# Side-chain swaps in a nanobody against a DUF6985 domain-containing protein

Target, a DUF6985 domain-containing protein: MEKKCQDAVFGTMTYKHGWRKKETLTLFEKEWPVTISAAAYREEPITQEEKSSYQNFVEHTTKLMKIAEQQLKEYVCENLVELKEYDPNIDAESLENYVTPKTLLFQQDGTTLLLLECTWDDENGIAVKLLPEIAIGAQDLFL

Starting nanobody, numbered sequentially: EVQLVESGGGLVQAGGSLRLSCVASGIGASLDLMAWYRQPPGNERDWVATIFGDKTFYADSVKGRFTVSRDNAKNTLYLQMNSLEPEDTATYYCWDYLDRIWGQGTLVTVSS

A model of the two together, with the target as the first chain:
Amino acid sequence: MEKKCQDAVFGTMTYKHGWRKKETLTLFEKEWPVTISAAAYREEPITQEEKSSYQNFVEHTTKLMKIAEQQLKEYVCENLVELKEYDPNIDAESLENYVTPKTLLFQQDGTTLLLLECTWDDENGIAVKLLPEIAIGAQDLFL
Amino acid sequence: EVQLVESGGGLVQAGGSLRLSCVASGIGASLDLMAWYRQPPGNERDWVATIFGDKTFYADSVKGRFTVSRDNAKNTLYLQMNSLEPEDTATYYCWDYLDRIWGQGTLVTVSS
Repeated sequence: MEKKCQDAVFGTMTYKHGWRKKETLTLFEKEWPVTISAAAYREEPITQEEKSSYQNFVEHTTKLMKIAEQQLKEYVCENLVELKEYDPNIDAESLENYVTPKTLLFQQDGTTLLLLECTWDDENGIAVKLLPEIAIGAQDLFL
Repeated sequence: EVQLVESGGGLVQAGGSLRLSCVASGIGASLDLMAWYRQPPGNERDWVATIFGDKTFYADSVKGRFTVSRDNAKNTLYLQMNSLEPEDTATYYCWDYLDRIWGQGTLVTVSS
């Protein structure tokens, strides 16, 4: 039985391991289907911190996506030798071929994470923290 | 093209206050997504505070003591530091996330 809510900020959400909806996100000049997720334990209401962080994301989407692109490019360049052990063809100038954004996660404390699959780590993927500060690393560092 | 210049550092007694300034200049300069970082002697740079549109965020170690603000007319970012502790001793940098530039830093020394 899937539960739905109507949130004043997020709109209509469906509960499935958190509150979720589908959207389109532009990254590396390509459009990607992504899940918007507001973290919740046992169908608890979306927090005010989550609503505030989502409003911030919507207001600044273009700037935040440019920052995410820069973070991903720097990460690959800085770790290129190691990453090529896992994907020898990796190329920082065509990252749209090596990363796939999947989830934009809004955590209960107001943290915003962009979660991506990547070709160099099928198990952990990669994440870009966009709020409260900018950071990048394997997803499990932030979850 | 965009340049950041910090100022306002100096020597201050523990418990004192200091206000740092970061002046942005150049074509396209914006204070929309900025941060303060600090580098304690012999250590790496640590995040201090972020200003993001009209919202501000702080590291736990400075929350309640430091306030970031902005004056768009002067193209200046401020860090008001109150209740300073010796552990706040560091070179303070402003950072422009979008243009990926640092200022040159301003030294804050907090004495016992």

All structures and binding outcomes here are computed predictions, not measurements.

## K55Y+L98I

For K55Y+L98I, predicted binding worsens relative to the starting design. Originally, binder Lys55 in CDR2 rests against target Asn56, and binder Leu98 in CDR3 against target Lys63 and Ile67. The variant cannot be placed reliably, so its contacts offer no explanation.

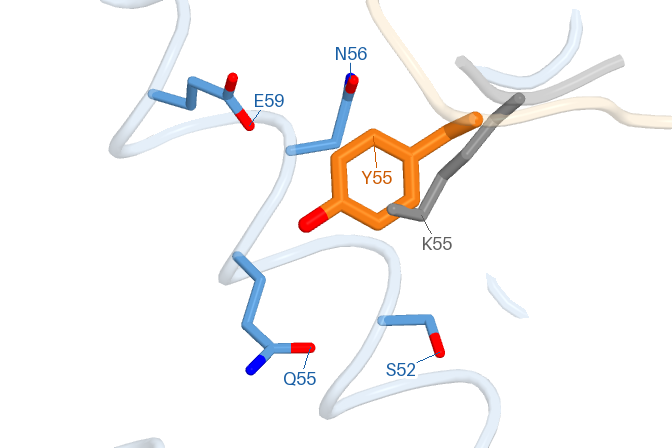
K55Y, with the old side chain gray, the new one orange, and target Ser52, Gln55, Asn56 and Glu59 blue. The close-ups each come from a single predicted structure, whose polar contacts are dashed; some don't hold up in repeat predictions, and the text doesn't count them.

## G53T+R100Y

The predicted change in binding for G53T+R100Y is negligible. Binder position 53 only grazes the target with either residue. In CDR3, Tyr100 trades the arginine's salt bridge to target Glu74 for a hydrogen bond to Gln71 and packing against Ile67. The pose shifts, and binder Asp32 loses its salt bridge too. Gains and losses may cancel, and the starting design remains the current lead.

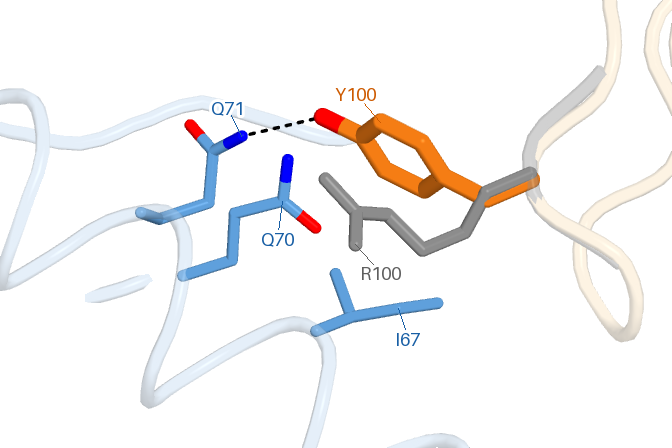
R100Y near target Ile67, Gln70 and Gln71, with the old binder laid onto the new pose.

## D32Y+K55Q

D32Y+K55Q is expected to improve binding greatly. In CDR1, Tyr32 replaces a salt bridge to target Lys63 with hydrogen bonds to Asn56, Glu59 and His60, and lies against His60. With the pose shifted, binder Gln55 hydrogen-bonds to target Ser53, Asn56 and the Glu49 backbone, where lysine only leaned on Asn56. Neutral hydrogen-bonding groups appear to suit this polar helical surface, though the two contributions cannot be separated. Both swaps are carried forward.

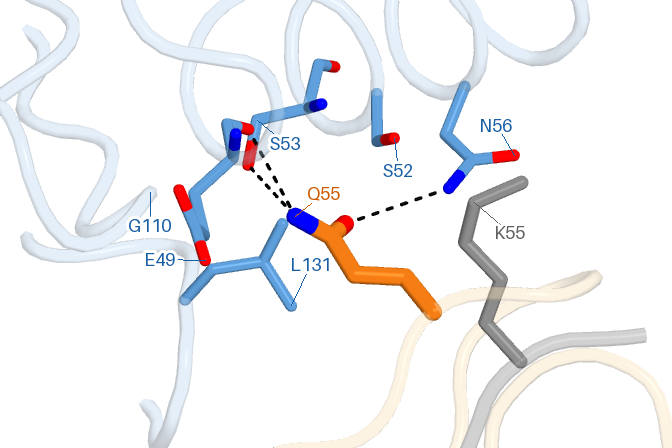
K55Q with target Glu49, Ser52, Ser53 and Asn56.

## L98F

Between L98F and the current lead, the variant has a large predicted advantage. Binder Phe98 keeps the leucine's contacts with target Lys63 and Ile67 and also reaches His60 and Leu64, while binder Tyr97 gains contact with target Ile67. The broader ring probably covers this partly hydrophobic helix face more fully. The swap is kept.

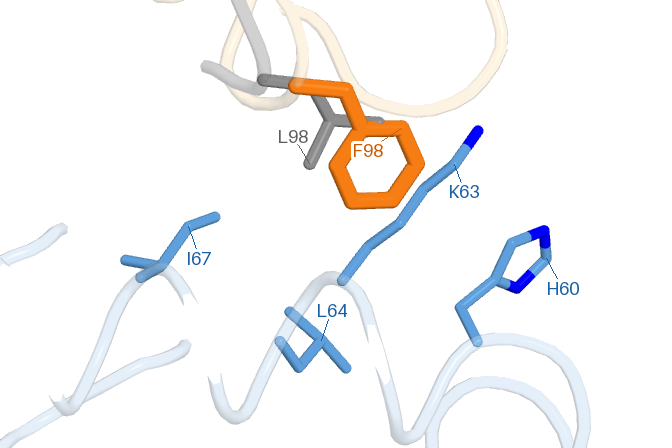
L98F with target His60, Lys63, Leu64 and Ile67.

## F52L

Modelling suggests that F52L severely hinders recognition of the target. In the current lead, Phe52 of CDR2 sits among target Asn56, His60, Leu64 and Leu131, and its backbone hydrogen-bonds to Asn56. No dependable pose emerges with leucine, which may be too small to span these residues.

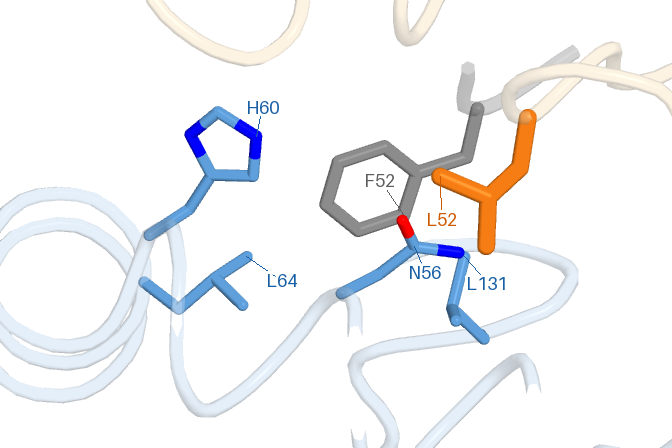
F52L with target Asn56, His60, Leu64 and Leu131.

## T50L+Y97W

With T50L+Y97W, predicted binding worsens sharply. Binder Thr50 in CDR2 and Tyr97 in CDR3 both hydrogen-bond to the backbone of target Pro132, and the tyrosine also touches Ile67 and Ile134. The swaps remove both hydroxyls and add bulk, but without a reliable pose the cause is uncertain.

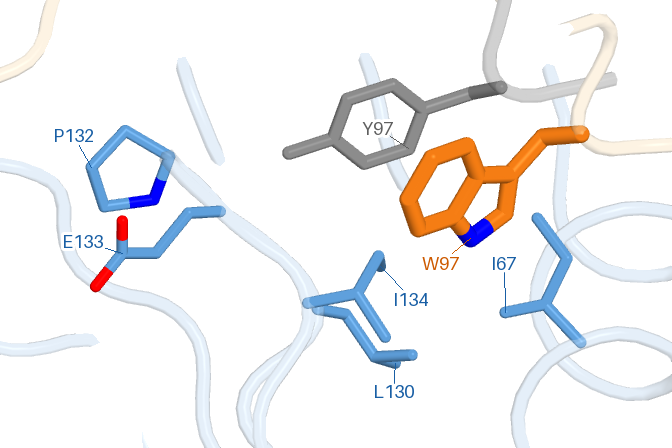
Y97W with target Ile67, Pro132 and Ile134.

## F57Y

The computed effect of F57Y on binding is essentially nil. Tyr57 in CDR2 retains packing against target Gly110 and Pro132, and adds contact with Leu131 and a hydrogen bond to the Gly110 backbone. That bond may only repay the cost of stripping water from the hydroxyl. The current lead keeps Phe57.

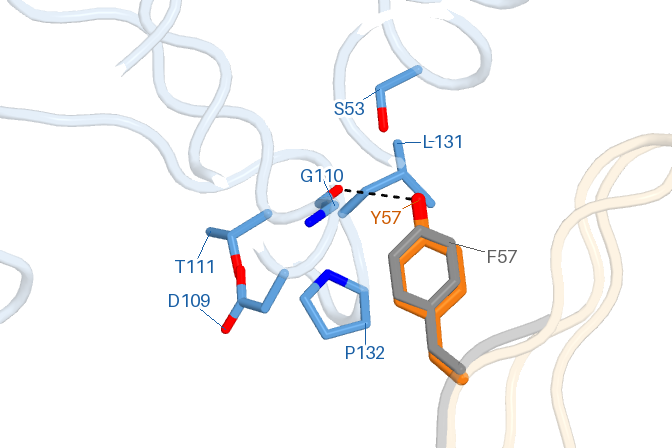
F57Y with target Gly110, Leu131 and Pro132.

## Q55L+F98L

Q55L+F98L is expected to impair binding greatly. Binder Leu55 touches target Glu49 and Ser52 but cannot make the glutamine's hydrogen bonds. Binder Leu98 loses target Leu64 and Ile67, and binder Phe52 loses target His60 and Leu64. A new salt bridge from binder Asp99 to target Lys63 apparently cannot make up for these losses.

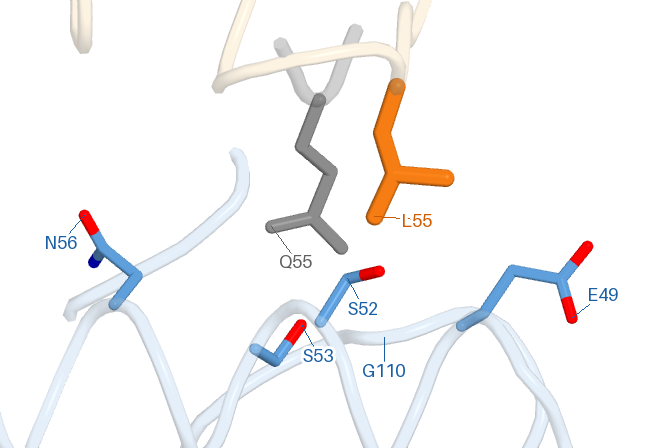
Q55L with target Glu49, Ser52, Ser53 and Asn56.

## T50M+F57Y

Against T50M+F57Y, the current lead holds a large predicted advantage. The variant has no trustworthy placement. Because F57Y alone is neutral, suspicion falls on binder Met50, which is longer than threonine and lacks a hydroxyl to offer the backbone of target Pro132.

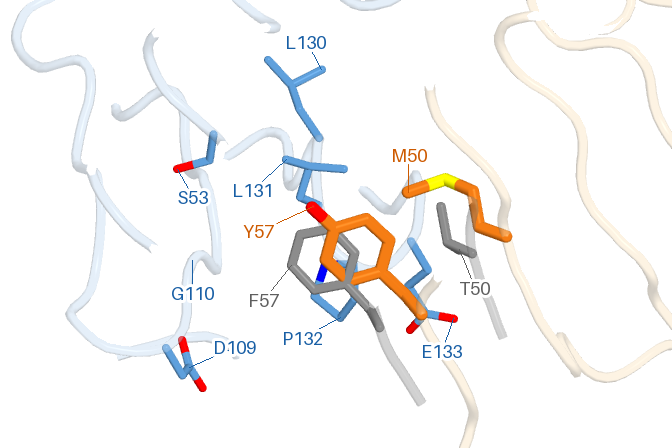
T50M+F57Y with target Gly110, Leu131, Pro132 and Glu133.

## Q55A+Y97M

Modelling indicates that Q55A+Y97M strongly hinders recognition. The swaps remove the binder groups that hydrogen-bond to target Glu49, Ser53 and Asn56 on the helix and Pro132 in the loop. Either loss could matter, but the variant's pose is too uncertain to tell.

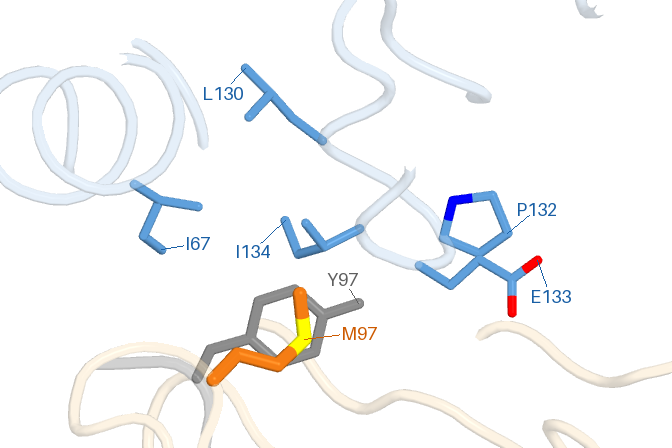
Y97M with target Ile67, Pro132 and Ile134.

## Y97Q+R100Q

For Y97Q+R100Q, predicted binding improves. Binder Gln97 hydrogen-bonds to the backbone of target Leu130 instead of Pro132, keeping contact with Ile134 but not Ile67. Binder Gln100 hydrogen-bonds to target Gln70, which arginine only rested against, and also meets Ile134. Elsewhere, binder Leu33 gains target Leu131, while binder Tyr32 loses its bond to target Asn56 and binder Phe98 leaves target Ile67. Amides plausibly suit the polar groups at this edge of the site, although neither swap is tested alone. Both enter the current lead.

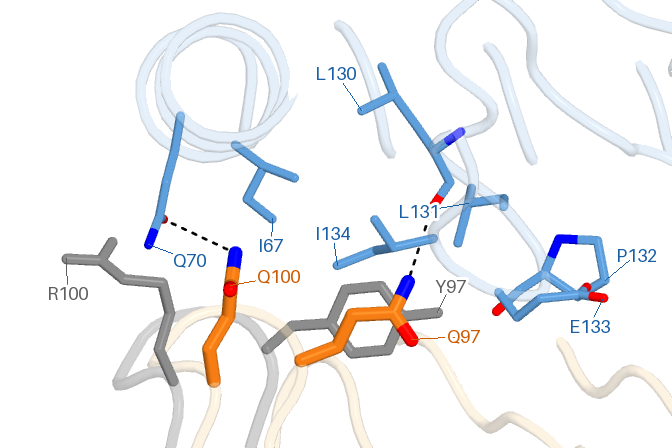
Y97Q+R100Q with target Gln70, Leu130, Pro132 and Ile134.

## T50V+Q97E

The predicted change in binding for T50V+Q97E is a large decrease. Both swaps roughly preserve shape but remove hydrogen-bond donors, and glutamate adds a negative charge. Losing the bonds to the target backbone at Pro132 and Leu130 is a plausible cause, though there is no reliable pose to confirm it.

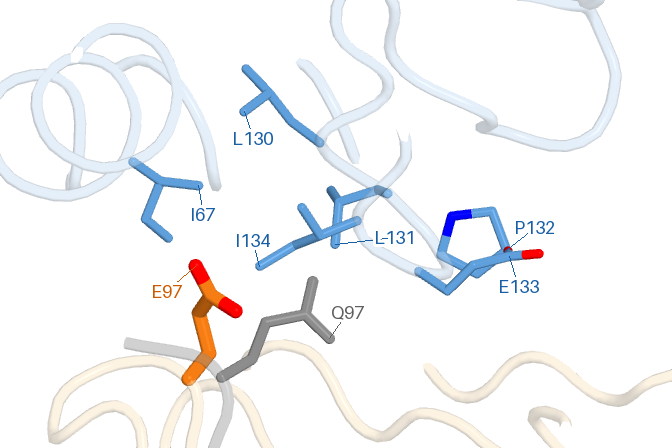
Q97E near target Leu130, Pro132 and Ile134, with the variant laid onto the earlier design's pose.

## Y32W+F98N

Y32W+F98N is expected to weaken binding greatly. In the current lead, binder Tyr32 and Phe98 both lie against target His60, and the phenylalanine also covers Lys63 and Leu64. The variant finds no credible pose. Asparagine may offer too little hydrophobic surface, or tryptophan may crowd the helix.

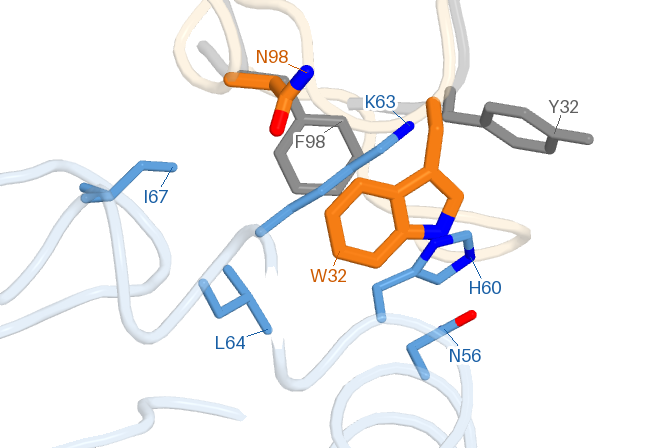
Y32W+F98N with target His60, Lys63 and Leu64.

## T50L+F52Y

Comparing T50L+F52Y with the current lead, the prediction heavily favors the lead. Binder Leu50 contacts target Leu131 and Pro132 but lacks the threonine's hydrogen bond, and binder Leu33 loses target Leu131. Binder Tyr52 preserves the ring's packing and adds hydrogen bonds to target His60 and the Asn56 backbone. The lost bond to target Pro132 may outweigh these gains, but the contacts do not clearly explain so large a drop.

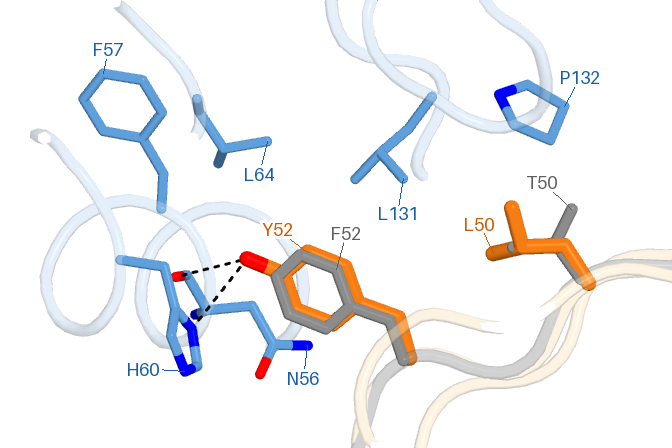
T50L+F52Y with target Asn56, His60, Leu64, Leu131 and Pro132.

## L33H

Modelling suggests that L33H hinders recognition. Leu33 in CDR1 rests on target Leu131, whereas histidine only skims Leu64, Leu130 and Leu131. Binder Gln97 also loses its bond to the target Leu130 backbone. A polar ring seems poorly matched to this cluster of leucines.

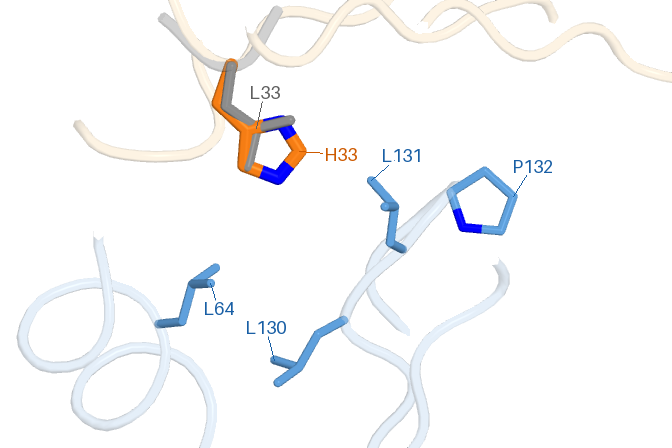
L33H with target Leu64, Leu130 and Leu131.

## Y32D+L33V

With Y32D+L33V, predicted binding worsens. Binder Asp32 still touches target His60, but the shorter binder Val33 makes no consistent contact, and binder Phe52 loses target Leu64. Thinner hydrophobic packing is a possible cause, although neither swap is isolated.

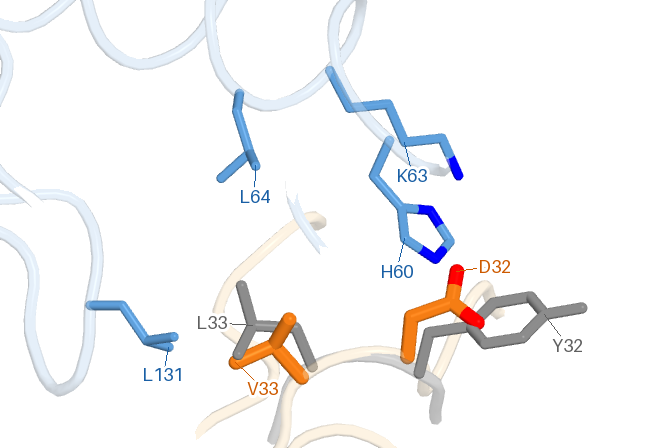
Y32D+L33V with target His60, Leu64 and Leu131.

## D32Y+K55Q+Y97Q+L98F+R100Q

The best design overall carries these five swaps, has a confidently modelled interface and is predicted to bind far better than the start.

Final sequence: EVQLVESGGGLVQAGGSLRLSCVASGIGASLYLMAWYRQPPGNERDWVATIFGDQTFYADSVKGRFTVSRDNAKNTLYLQMNSLEPEDTATYYCWDQFDQIWGQGTLVTVSS

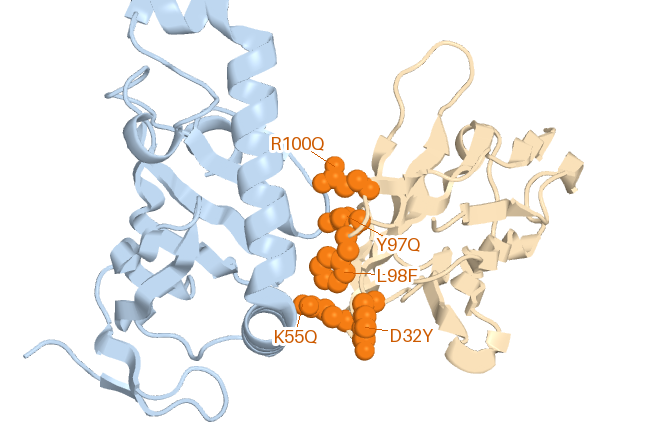
The final complex, with the target pale blue, the binder pale orange and side chains that differ from the start as orange spheres.

## What the target wants from a binder

The predictions favor aromatic packing on the target face around His60 and Leu64. The clearest evidence is for binder Phe52 and Phe98, since leucine at either position fares far worse. Beside them, binder Leu33 covers target Leu131 and binder Tyr32 lies on target His60. Binder Trp47 and Phe57 rest on target Pro132, with tyrosine tolerated in place of Phe57.

Around this core, the predictions favor neutral hydrogen-bonding side chains, though this evidence comes from paired swaps. Binder Thr50 and Gln97 engage the target backbone at Pro132 and Leu130, binder Gln55 engages target Glu49, Ser53 and Asn56, and binder Gln100 engages target Gln70.

The predictions disfavor shrinking the central rings, placing histidine at binder position 33 and removing these hydrogen-bond donors. Every variant that replaces binder Thr50 fares far worse, even one that gains hydrogen bonds elsewhere.